The most distinctive residue of this site is a lysine in a loop at one edge of the surface, a positive charge set directly beside a proline. The target is a flavodoxin-like domain-containing protein from bacteria; proteins of this fold typically hold a flavin cofactor in loops at one end of the domain. The binder is a small designed protein of 68 residues. The structures described here are computed, and every change in binding is a prediction, not a measurement.

Target sequence: MNILNLYYSSTGNTTRVAKAIEETAVQQNHSVDTVRIKPGMEPGIDVLAYDLVFAGSGVYEWLPGKPVMTLFSKLAKQYRLNGLIQQPAERRRTKQAVVYCTYGGTHTGANEAIPTVKYMGQLFDHLGFELAGEWYIVGEFHGAYLDFSKKGKLGNITGRPNESDLQSIAEMVKGALNIKAA

Starting binder sequence: QLTEDQEDALKEAMETGNMYYLISKEMLKNFKNYVSMEEIPVTYDGKDVTLYVFTYEDGRTDYAVVIN

This is the structural model for those sequences.
Amino acid sequence: MNILNLYYSSTGNTTRVAKAIEETAVQQNHSVDTVRIKPGMEPGIDVLAYDLVFAGSGVYEWLPGKPVMTLFSKLAKQYRLNGLIQQPAERRRTKQAVVYCTYGGTHTGANEAIPTVKYMGQLFDHLGFELAGEWYIVGEFHGAYLDFSKKGKLGNITGRPNESDLQSIAEMVKGALNIKAA
Amino acid sequence: QLTEDQEDALKEAMETGNMYYLISKEMLKNFKNYVSMEEIPVTYDGKDVTLYVFTYEDGRTDYAVVIN
Repeated sequence: MNILNLYYSSTGNTTRVAKAIEETAVQQNHSVDTVRIKPGMEPGIDVLAYDLVFAGSGVYEWLPGKPVMTLFSKLAKQYRLNGLIQQPAERRRTKQAVVYCTYGGTHTGANEAIPTVKYMGQLFDHLGFELAGEWYIVGEFHGAYLDFSKKGKLGNITGRPNESDLQSIAEMVKGALNIKAA
Repeated sequence: QLTEDQEDALKEAMETGNMYYLISKEMLKNFKNYVSMEEIPVTYDGKDVTLYVFTYEDGRTDYAVVIN
């Protein structure tokens, strides 16, 4: 299976998740292209060239990172101009996506992250992908925000995503891959 | 000459306003347990800024940008 592993990370939490996704998919004998989104990135990616897309971001005031939103807007424009986004959206039976975030949730918990995941899903939904998963992954704060990890709505999240979290992610990846293999 | 990662961090701060990179000088004190910190003065798009590079014992790097 051809897999795109697309992610945006600032402090390393989403990078750790993306690495677990890549390692799991490769171990399961799939071809994986891992792509990190960067500021000002030109849309050189064709998500329709893949059978399964993982797209991940941190949460920045309840939305994905600005580089993600910019890239997705440019991709949506290109697909629309090429007639690949239709009214209504045509369902593609062979295309699936998983969208996910890493979030701290210090004020209101998972509610802070729901808009991020829903925003990211709409590019794929408009392209007719099945959304195979919407994953919310807790991640600790770093650097200038280090102390935010110790006390908030989710309690002490220092060290997240930890080994148990990454193992759970690997199992969810295997689940998504096995559904496609069936 | 900035490394590619240092250039990316500067761009993240100055072009996107990424809150994990673009911080006040006061917030620099919140960084802890680093083994070294480098201050790199940079002029970015006509603005004088300082790029801070924090290195940790395990080799990890954090970045911060402060507008002067």

The lysine is K38 and its neighbour is P39. Around them the target offers Y8 and R36 on strands, K66 and P67 on a helix, the loop from S9 to G12, and a second loop running from F141 to Y145. In the starting model, the binder's first helix covers the charged side: E4 and D8 form salt bridges with K38, K11 lies against P39, E12 hydrogen-bonds to Y8, and T16 reaches K66 and P67. The binder loop that follows carries Y20 and Y21 to the target's S10, and Y20 on to T11, Y60, F141 and Y145. The second helix and the loop after it bring M27, N30 and F31 to the stretch from G143 to Y145.

Each round below is compared with the working design, the best one so far.

**Round 1: positions 20 and 31**

Two changes are made together, Y to F at position 20 and F to E at position 31, and the result is a predicted loss. Both residues sit in binder loops. F20 keeps its contacts with the target's T11, Y60, F141 and Y145 but no longer touches S10. E31 gains a hydrogen bond to the backbone of A144, yet gives up the packing that F31 had there, and the binder's I23 and N30 also lose contacts with A144. A likely reason is that a charged side chain suits this small, nonpolar patch less well than an aromatic ring. The working design stays as it was.

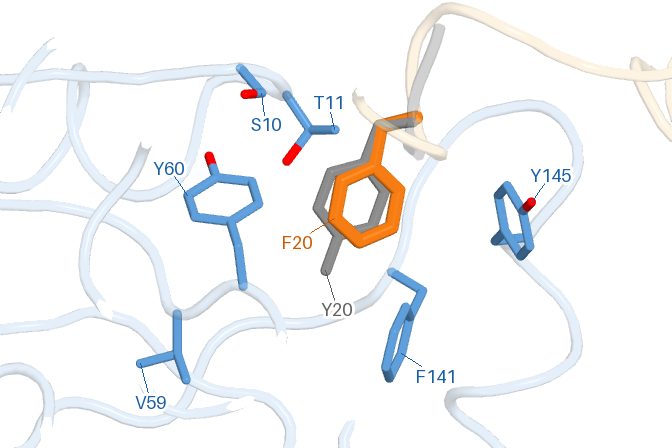
Y to F at position 20, near the target's S10, T11, V59, Y60, F141 and Y145; the old side chain is gray, the new one orange and the target's residues blue. The close-ups each come from a single predicted structure, whose polar contacts are dashed; only those that persist from model to model count as bonds in the text.

**Round 2: position 21**

The only change is Y to F at position 21, in the same binder loop, and it brings no predicted gain or loss worth the name. Y21 both rests on the target's S10 and hydrogen-bonds to its backbone; F21 keeps the first contact and lacks the hydroxyl for the second. Since nothing else is altered, the inference is fairly direct: this hydrogen bond adds little in the model. The change is not carried forward.

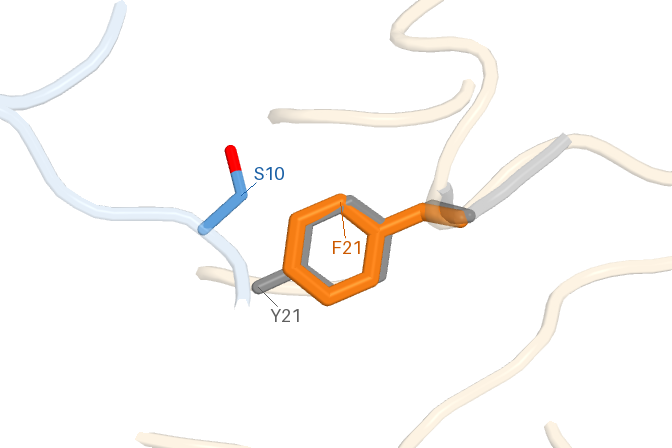
Y to F at position 21, beside the target's S10.

**Round 3: positions 12, 27 and 62**

E to K at position 12, M to K at position 27 and D to E at position 62 are combined, with a large predicted loss. In the working design, E12 on the first helix hydrogen-bonds to the target's Y8 and lies against Y8 and P39, M27 on the second helix covers A144 and Y145, and D62 on a strand only grazes H142 and G143. The variant has no reliably modelled position on the target, so its new contacts cannot be read. One plausible factor is charge, because two added lysines face a surface that already holds K38, R36 and K66. The working design is unchanged.

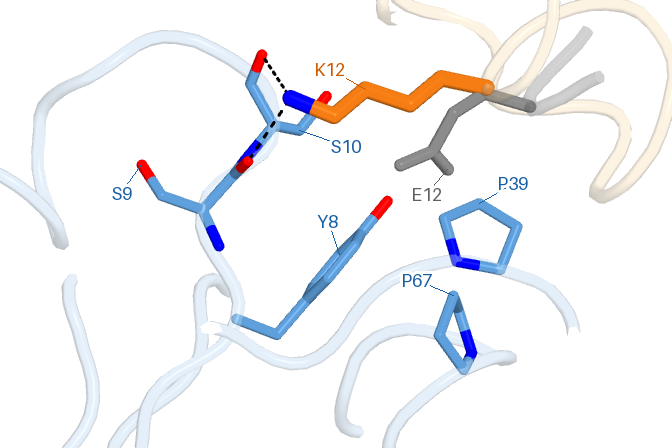
E to K at position 12, with the target's Y8, S9, S10, P39 and P67.

**Round 4: positions 16, 21 and 30**

Here T becomes N at position 16, Y becomes G at position 21 and N becomes D at position 30. The model predicts a large loss. T16 hydrogen-bonds to the target's K66 through its own backbone and packs against K66 and P67; Y21 covers S10; N30 hydrogen-bonds to the backbone of A144. No dependable placement emerges for the variant, so the three changes cannot be told apart. Glycine has no side chain with which to cover S10, which may be part of the cost. None of the changes is kept.

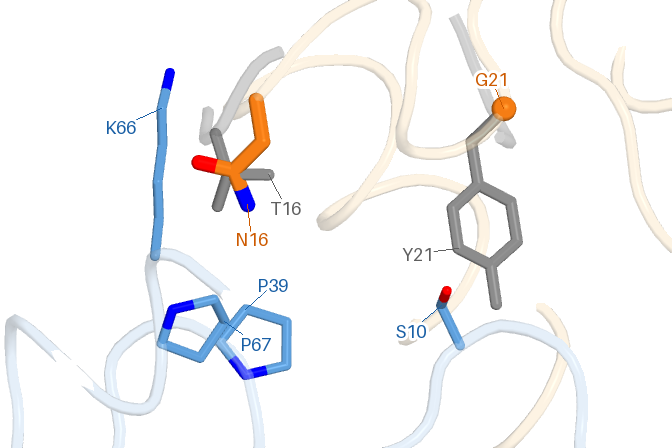
T to N at position 16 and Y to G at position 21, with the target's S10, P39, K66 and P67.

**Round 5: positions 4, 20 and 60**

With E to V at position 4, Y to W at position 20 and R to S at position 60, there is a predicted loss. V4 has no charge, so the salt bridge from the first helix to the target's K38 disappears and only a glancing contact remains. W20 touches the same target residues as Y20 did, from S10 through Y145. R60, on a strand, was hardly in contact with H142, and S60 does not reach the target steadily. The missing charge pair is the clearest visible difference, though the round does not isolate it. The earlier working design stands.

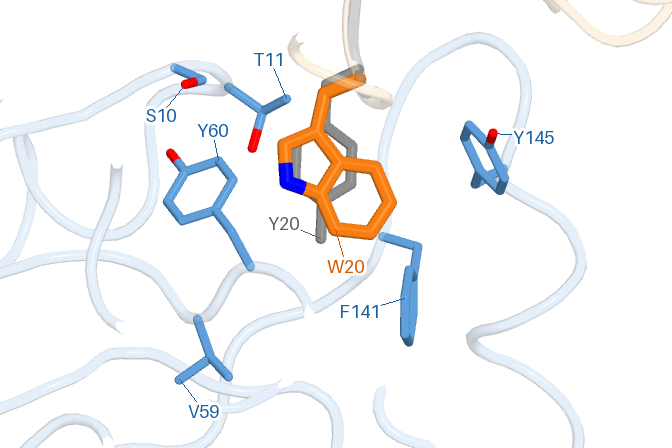
Y to W at position 20, with the target's S10, T11, V59, Y60, F141 and Y145.

**Round 6: positions 11, 27 and 30**

K to D at position 11, M to D at position 27 and N to D at position 30 together give a predicted loss. D11 still lies against the target's P39. On the second helix, D27 only skims A144 where M27 covered A144 and Y145, and D30 keeps its packing on A144 without the hydrogen bond to that residue's backbone. I23 also comes away from A144. The weakened cover over A144 probably contributes, but the shares of the three changes are unknown. The working design is retained.

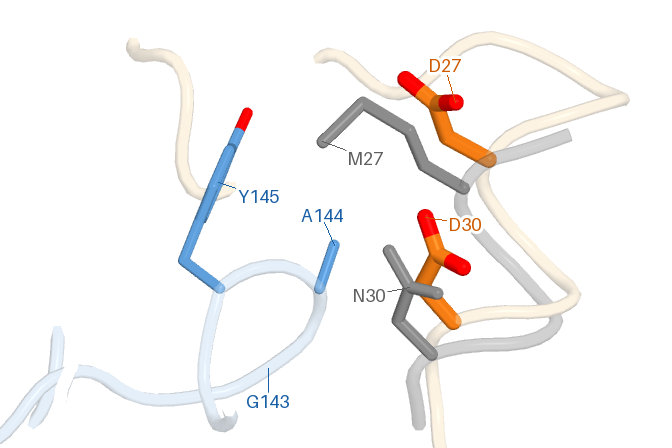
N to D at position 30 and M to D at position 27, near the target's G143, A144 and Y145.

**Round 7: positions 4, 8 and 11**

Three neighbours on the first helix change: E to S at position 4, D to E at position 8 and K to W at position 11. A predicted loss follows. S4 has no steady partner on the target, and E8 pairs with R36 instead of K38 while resting on P39. W11 stays on P39, as K11 did, and T16 loses its contact with P67. The inference is that K38 is left without the acidic partners it had. Nothing is carried forward.

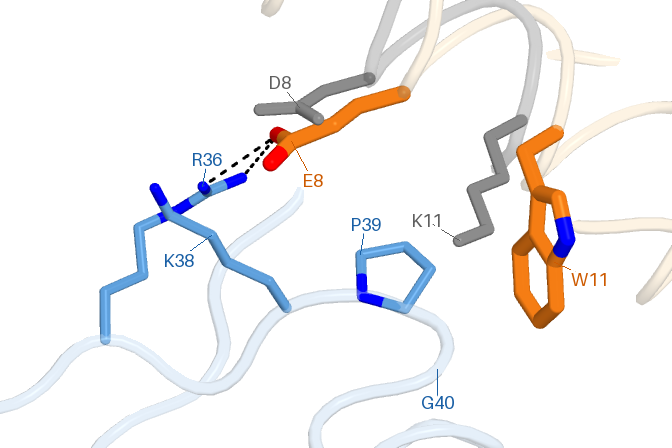
D to E at position 8 and K to W at position 11, with the target's R36, K38, P39 and G40.

**Round 8: positions 20 and 31**

Y to W at position 20 is paired with F to S at position 31, and binding is again modelled as weaker, a predicted loss. W20 once more reaches every target residue that Y20 reached. S31 merely brushes G143 and A144, and the contacts of I23 and N30 with A144 are lost, while K32 gains a salt bridge with the target's D147. Serine is small and polar, so it probably covers this patch less well than phenylalanine. The working design does not change.

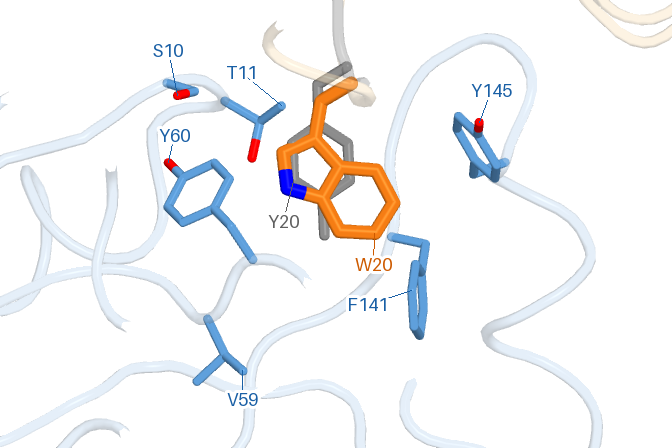
Y to W at position 20, with the target's S10, T11, V59, Y60, F141 and Y145.

**Round 9: position 12**

A single change, E to D at position 12, yields a large predicted gain. D12 hydrogen-bonds to the target's Y8 and lies against Y8 and P39, exactly as E12 did. The listed contacts therefore do not explain the size of the effect. Aspartate keeps the negative charge on a side chain one carbon shorter, and a better fit at that length is possible but not shown. D12 joins the working design.

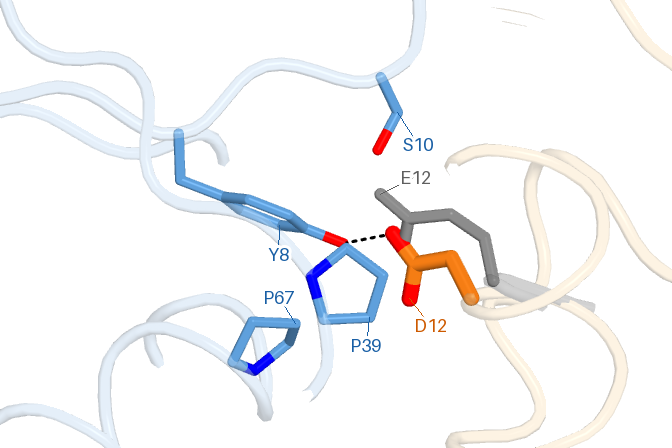
E to D at position 12, with the target's Y8, S10, P39 and P67.

**Round 10: positions 5, 16 and 31**

D to Q at position 5, T to I at position 16 and F to L at position 31 are tried together, for a large predicted loss. D5 had only a slight contact with the target's R36, T16 held K66 and P67, and F31 covered G143 and A144. The variant cannot be placed with confidence, so the cause stays open. One possibility is that bulkier, wholly nonpolar isoleucine suits the space by K66 poorly. The working design keeps D12 and takes none of these.

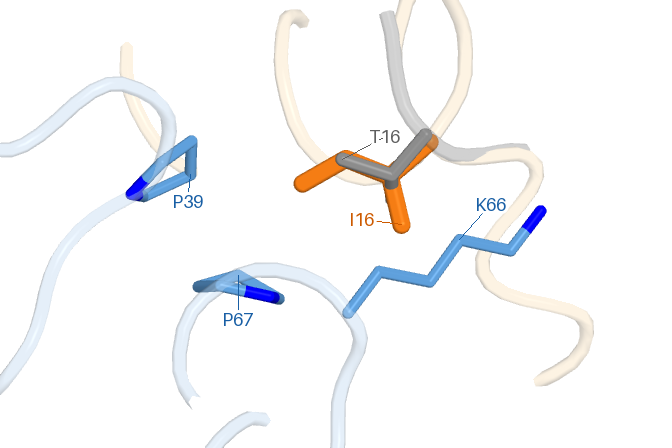
T to I at position 16, with the target's P39, K66 and P67.

**Round 11: positions 4 and 21**

The changes are E to K at position 4 and Y to D at position 21; the outcome is a large predicted loss. K4 now brings a positive charge close to the target's K38, where E4 made a salt bridge. D21 hardly meets S10, N18 loses its hydrogen bonds to Y8 and S10, and Y20 also leaves S10. Repulsion between like charges is a reasonable inference at position 4, and the loss of the ring at 21 may add to it. Both changes are dropped.

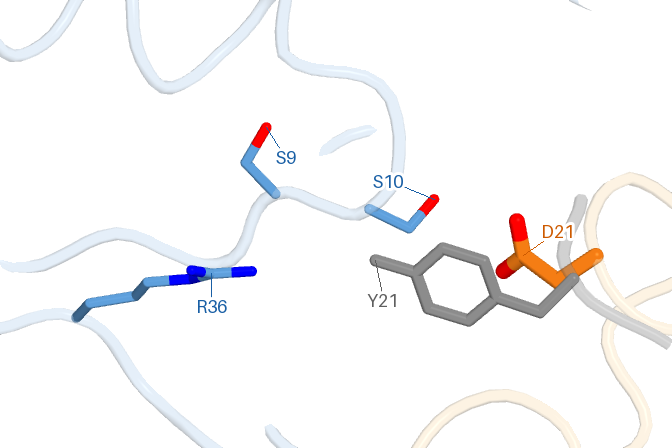
Y to D at position 21, with the target's S9, S10 and R36.

**Round 12: positions 27 and 62**

M to D at position 27 and D to L at position 62 come as a pair, and the pair brings a predicted gain. L62 packs against the target's T11 and H142, where D62 made only faint contact with H142 and G143. Nearby, R60 gains a hydrogen bond to the backbone of T11 but also sits close to the like charge of R16. Against this, D27 barely meets A144, Y20 loses a hydrogen bond to the backbone of V59, and K32 leaves L146. The new nonpolar contact at 62 is the likelier source of the gain, though the pair is not separated. Both changes enter the working design.

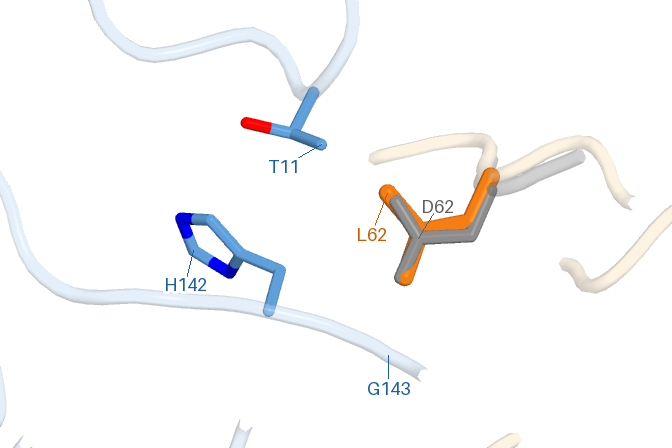
D to L at position 62, with the target's T11, H142 and G143.

**Round 13: positions 8, 11 and 30**

D to W at position 8, K to W at position 11 and N to M at position 30 lead to a large predicted loss. In the working design D8 forms salt bridges with the target's R36 and K38; W8 packs on K38 and P39 but cannot pair with either charge. W11 covers P39 and G40. M30 still touches A144 without N30's hydrogen bond to its backbone, and T16 loses P67. More surface contact on the first helix apparently does not make up for what is lost. The working design stays in place.

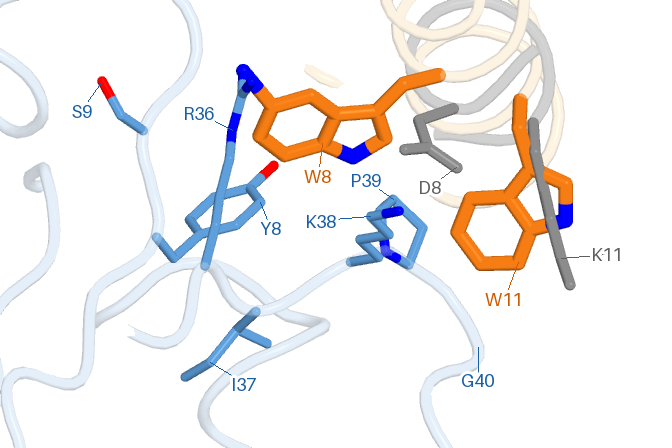
D to W at position 8 and K to W at position 11, with the target's Y8, S9, R36, I37, K38, P39 and G40.

**Round 14: positions 20 and 62**

Y to F at position 20 and L to N at position 62 give a predicted loss. F20 keeps all the contacts of Y20 and adds F141. N62, by contrast, has only light contact with the target's T11, H142 and G143, and R60 loses its hydrogen bond to the backbone of T11. Polar asparagine probably makes poorer use of this spot than leucine, although the change at 20 may also matter. L62 therefore remains.

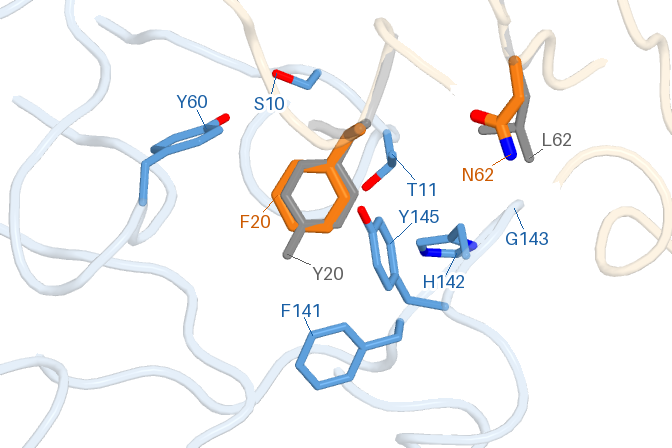
Y to F at position 20 and L to N at position 62, with the target's S10, T11, Y60, F141, H142, G143 and Y145.

**Round 15: positions 12, 27 and 30**

Now D becomes R at position 12, D becomes Y at position 27 and N becomes Y at position 30, and a large loss is predicted. D12 was hydrogen-bonded to the target's Y8, D27 had slight contact with A144, and N30 was bonded to the backbone of A144. The variant gives no trustworthy pose from which to read replacements. Reversing the charge at 12, close to R36 and K38, is a plausible contributor. The working design is untouched.

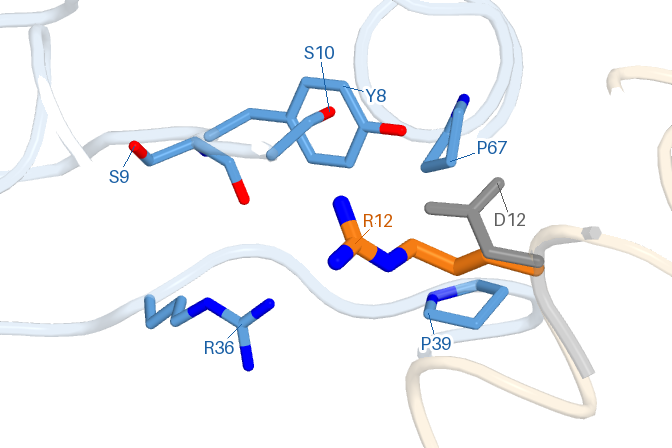
D to R at position 12, laid onto the earlier design's pose, with the target's Y8, S9, S10, R36, P39 and P67.

**Round 16: positions 4 and 31**

E to L at position 4 and F to L at position 31 produce a large predicted loss. L31 rests on the target's G143 and A144, just as F31 does. L4 finds no steady contact, and the salt bridge with K38 is gone. That missing charge pair is the visible difference and the likelier reason, but the contacts alone cannot clear L31. E4 and F31 both stay.

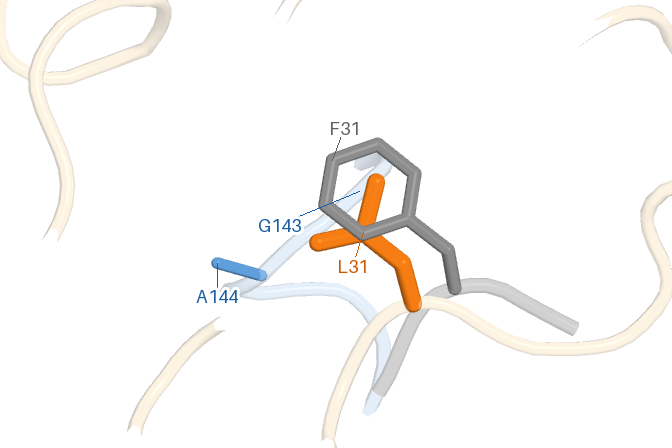
F to L at position 31, with the target's G143 and A144.

**Round 17: positions 19, 27 and 60**

M to R at position 19, D to M at position 27 and R to L at position 60 together bring a predicted gain. R19 keeps the backbone hydrogen bond to the target's Y145 but not the packing of M19. M27, restored, again covers A144 and Y145, and K32 regains L146. L60 gives up hydrogen bonds to H142 and to the backbone of T11, and touches T11, G12 and H142 only lightly; it also removes the like charge near R16. Y20 loses S10. Recovered nonpolar cover and relieved repulsion are both plausible reasons, not separated here. All three changes are carried forward.

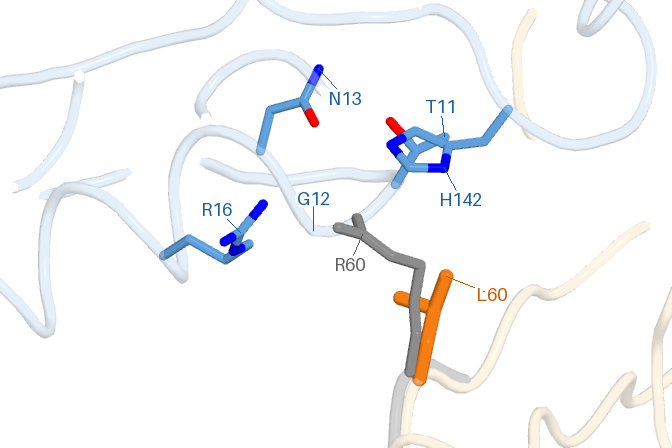
R to L at position 60, with the target's T11, G12, N13, R16 and H142.

**Round 18: positions 8 and 12**

D to W at position 8 and D to Y at position 12 remove both acids at once, with a large predicted loss. D8 pairs with the target's R36 and K38, and D12 hydrogen-bonds to Y8. The variant has no settled pose, so no new contacts can be described. The likely reason is the loss of negative charge opposite a positively charged surface. Neither change is adopted.

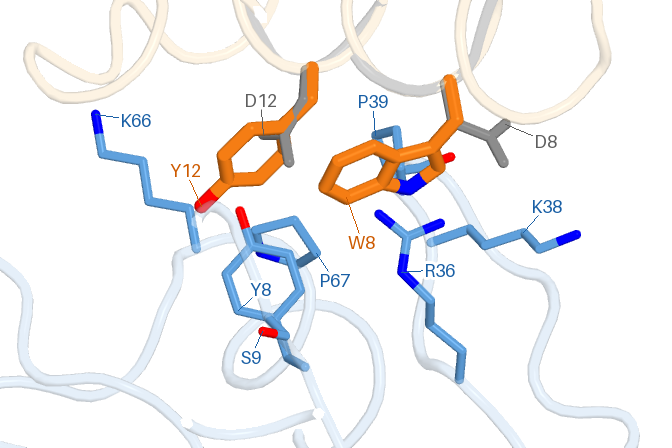
D to W at position 8 and D to Y at position 12, laid onto the earlier design's pose, with the target's Y8, S9, R36, K38, P39, K66 and P67.

**The final design and what the target favors**

The overall best is the working design left by round 17. It differs from the start by E to D at position 12, M to R at 19, R to L at 60 and D to L at 62, and is a large predicted gain over it.

Final binder sequence: QLTEDQEDALKDAMETGNRYYLISKEMLKNFKNYVSMEEIPVTYDGKDVTLYVFTYEDGLTLYAVVIN

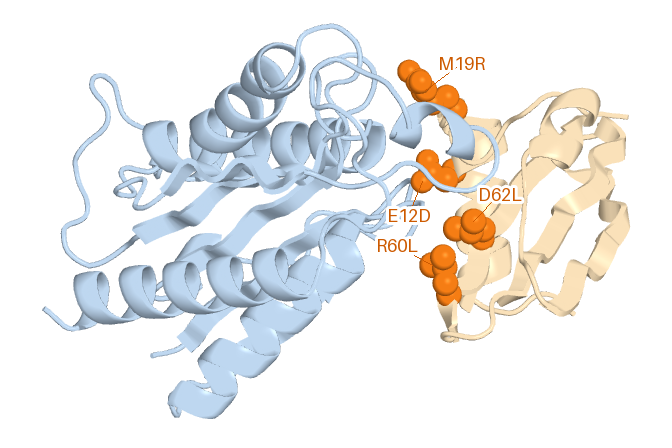
The whole final complex, with the target in pale blue, the binder in pale orange and the side chains that differ from the start as orange spheres.

The predictions favor acids on the first helix, facing the target's R36, K38 and Y8. Position 12 gives the firmest lesson, since aspartate beats glutamate there when tested alone, while K, R and Y appear only in large losses. Glutamate at 4 and aspartate at 8 are also favored: every replacement tried at either falls in a losing round, though always alongside other changes. Threonine at 16, beside K66 and P67, follows the same pattern. Position 11 is less clear, because its replacements keep touching P39 in rounds that lose.

In the loop, position 21 seems to want an aromatic ring over S10, with or without the hydroxyl; G and D occur only in large losses. Tyrosine is the safer choice at 20, as F and W appear only in losing combinations, even though they keep most or all of its contacts.

Around A144, the predictions favor phenylalanine at 31 and asparagine at 30, again from combined changes. Methionine at 27 makes the fuller contact, but aspartate there appears in both a gain and a loss, so the preference is mild. At 62, next to T11 and H142, leucine looks better than acidic or polar side chains. Leucine at 60 and arginine at 19 arrive together in a gain, so their separate worth is unknown.

What to avoid, on this evidence, is positive charge near K38 and R36, the loss of acids that face them, and small or charged side chains where the binder covers G143 and A144.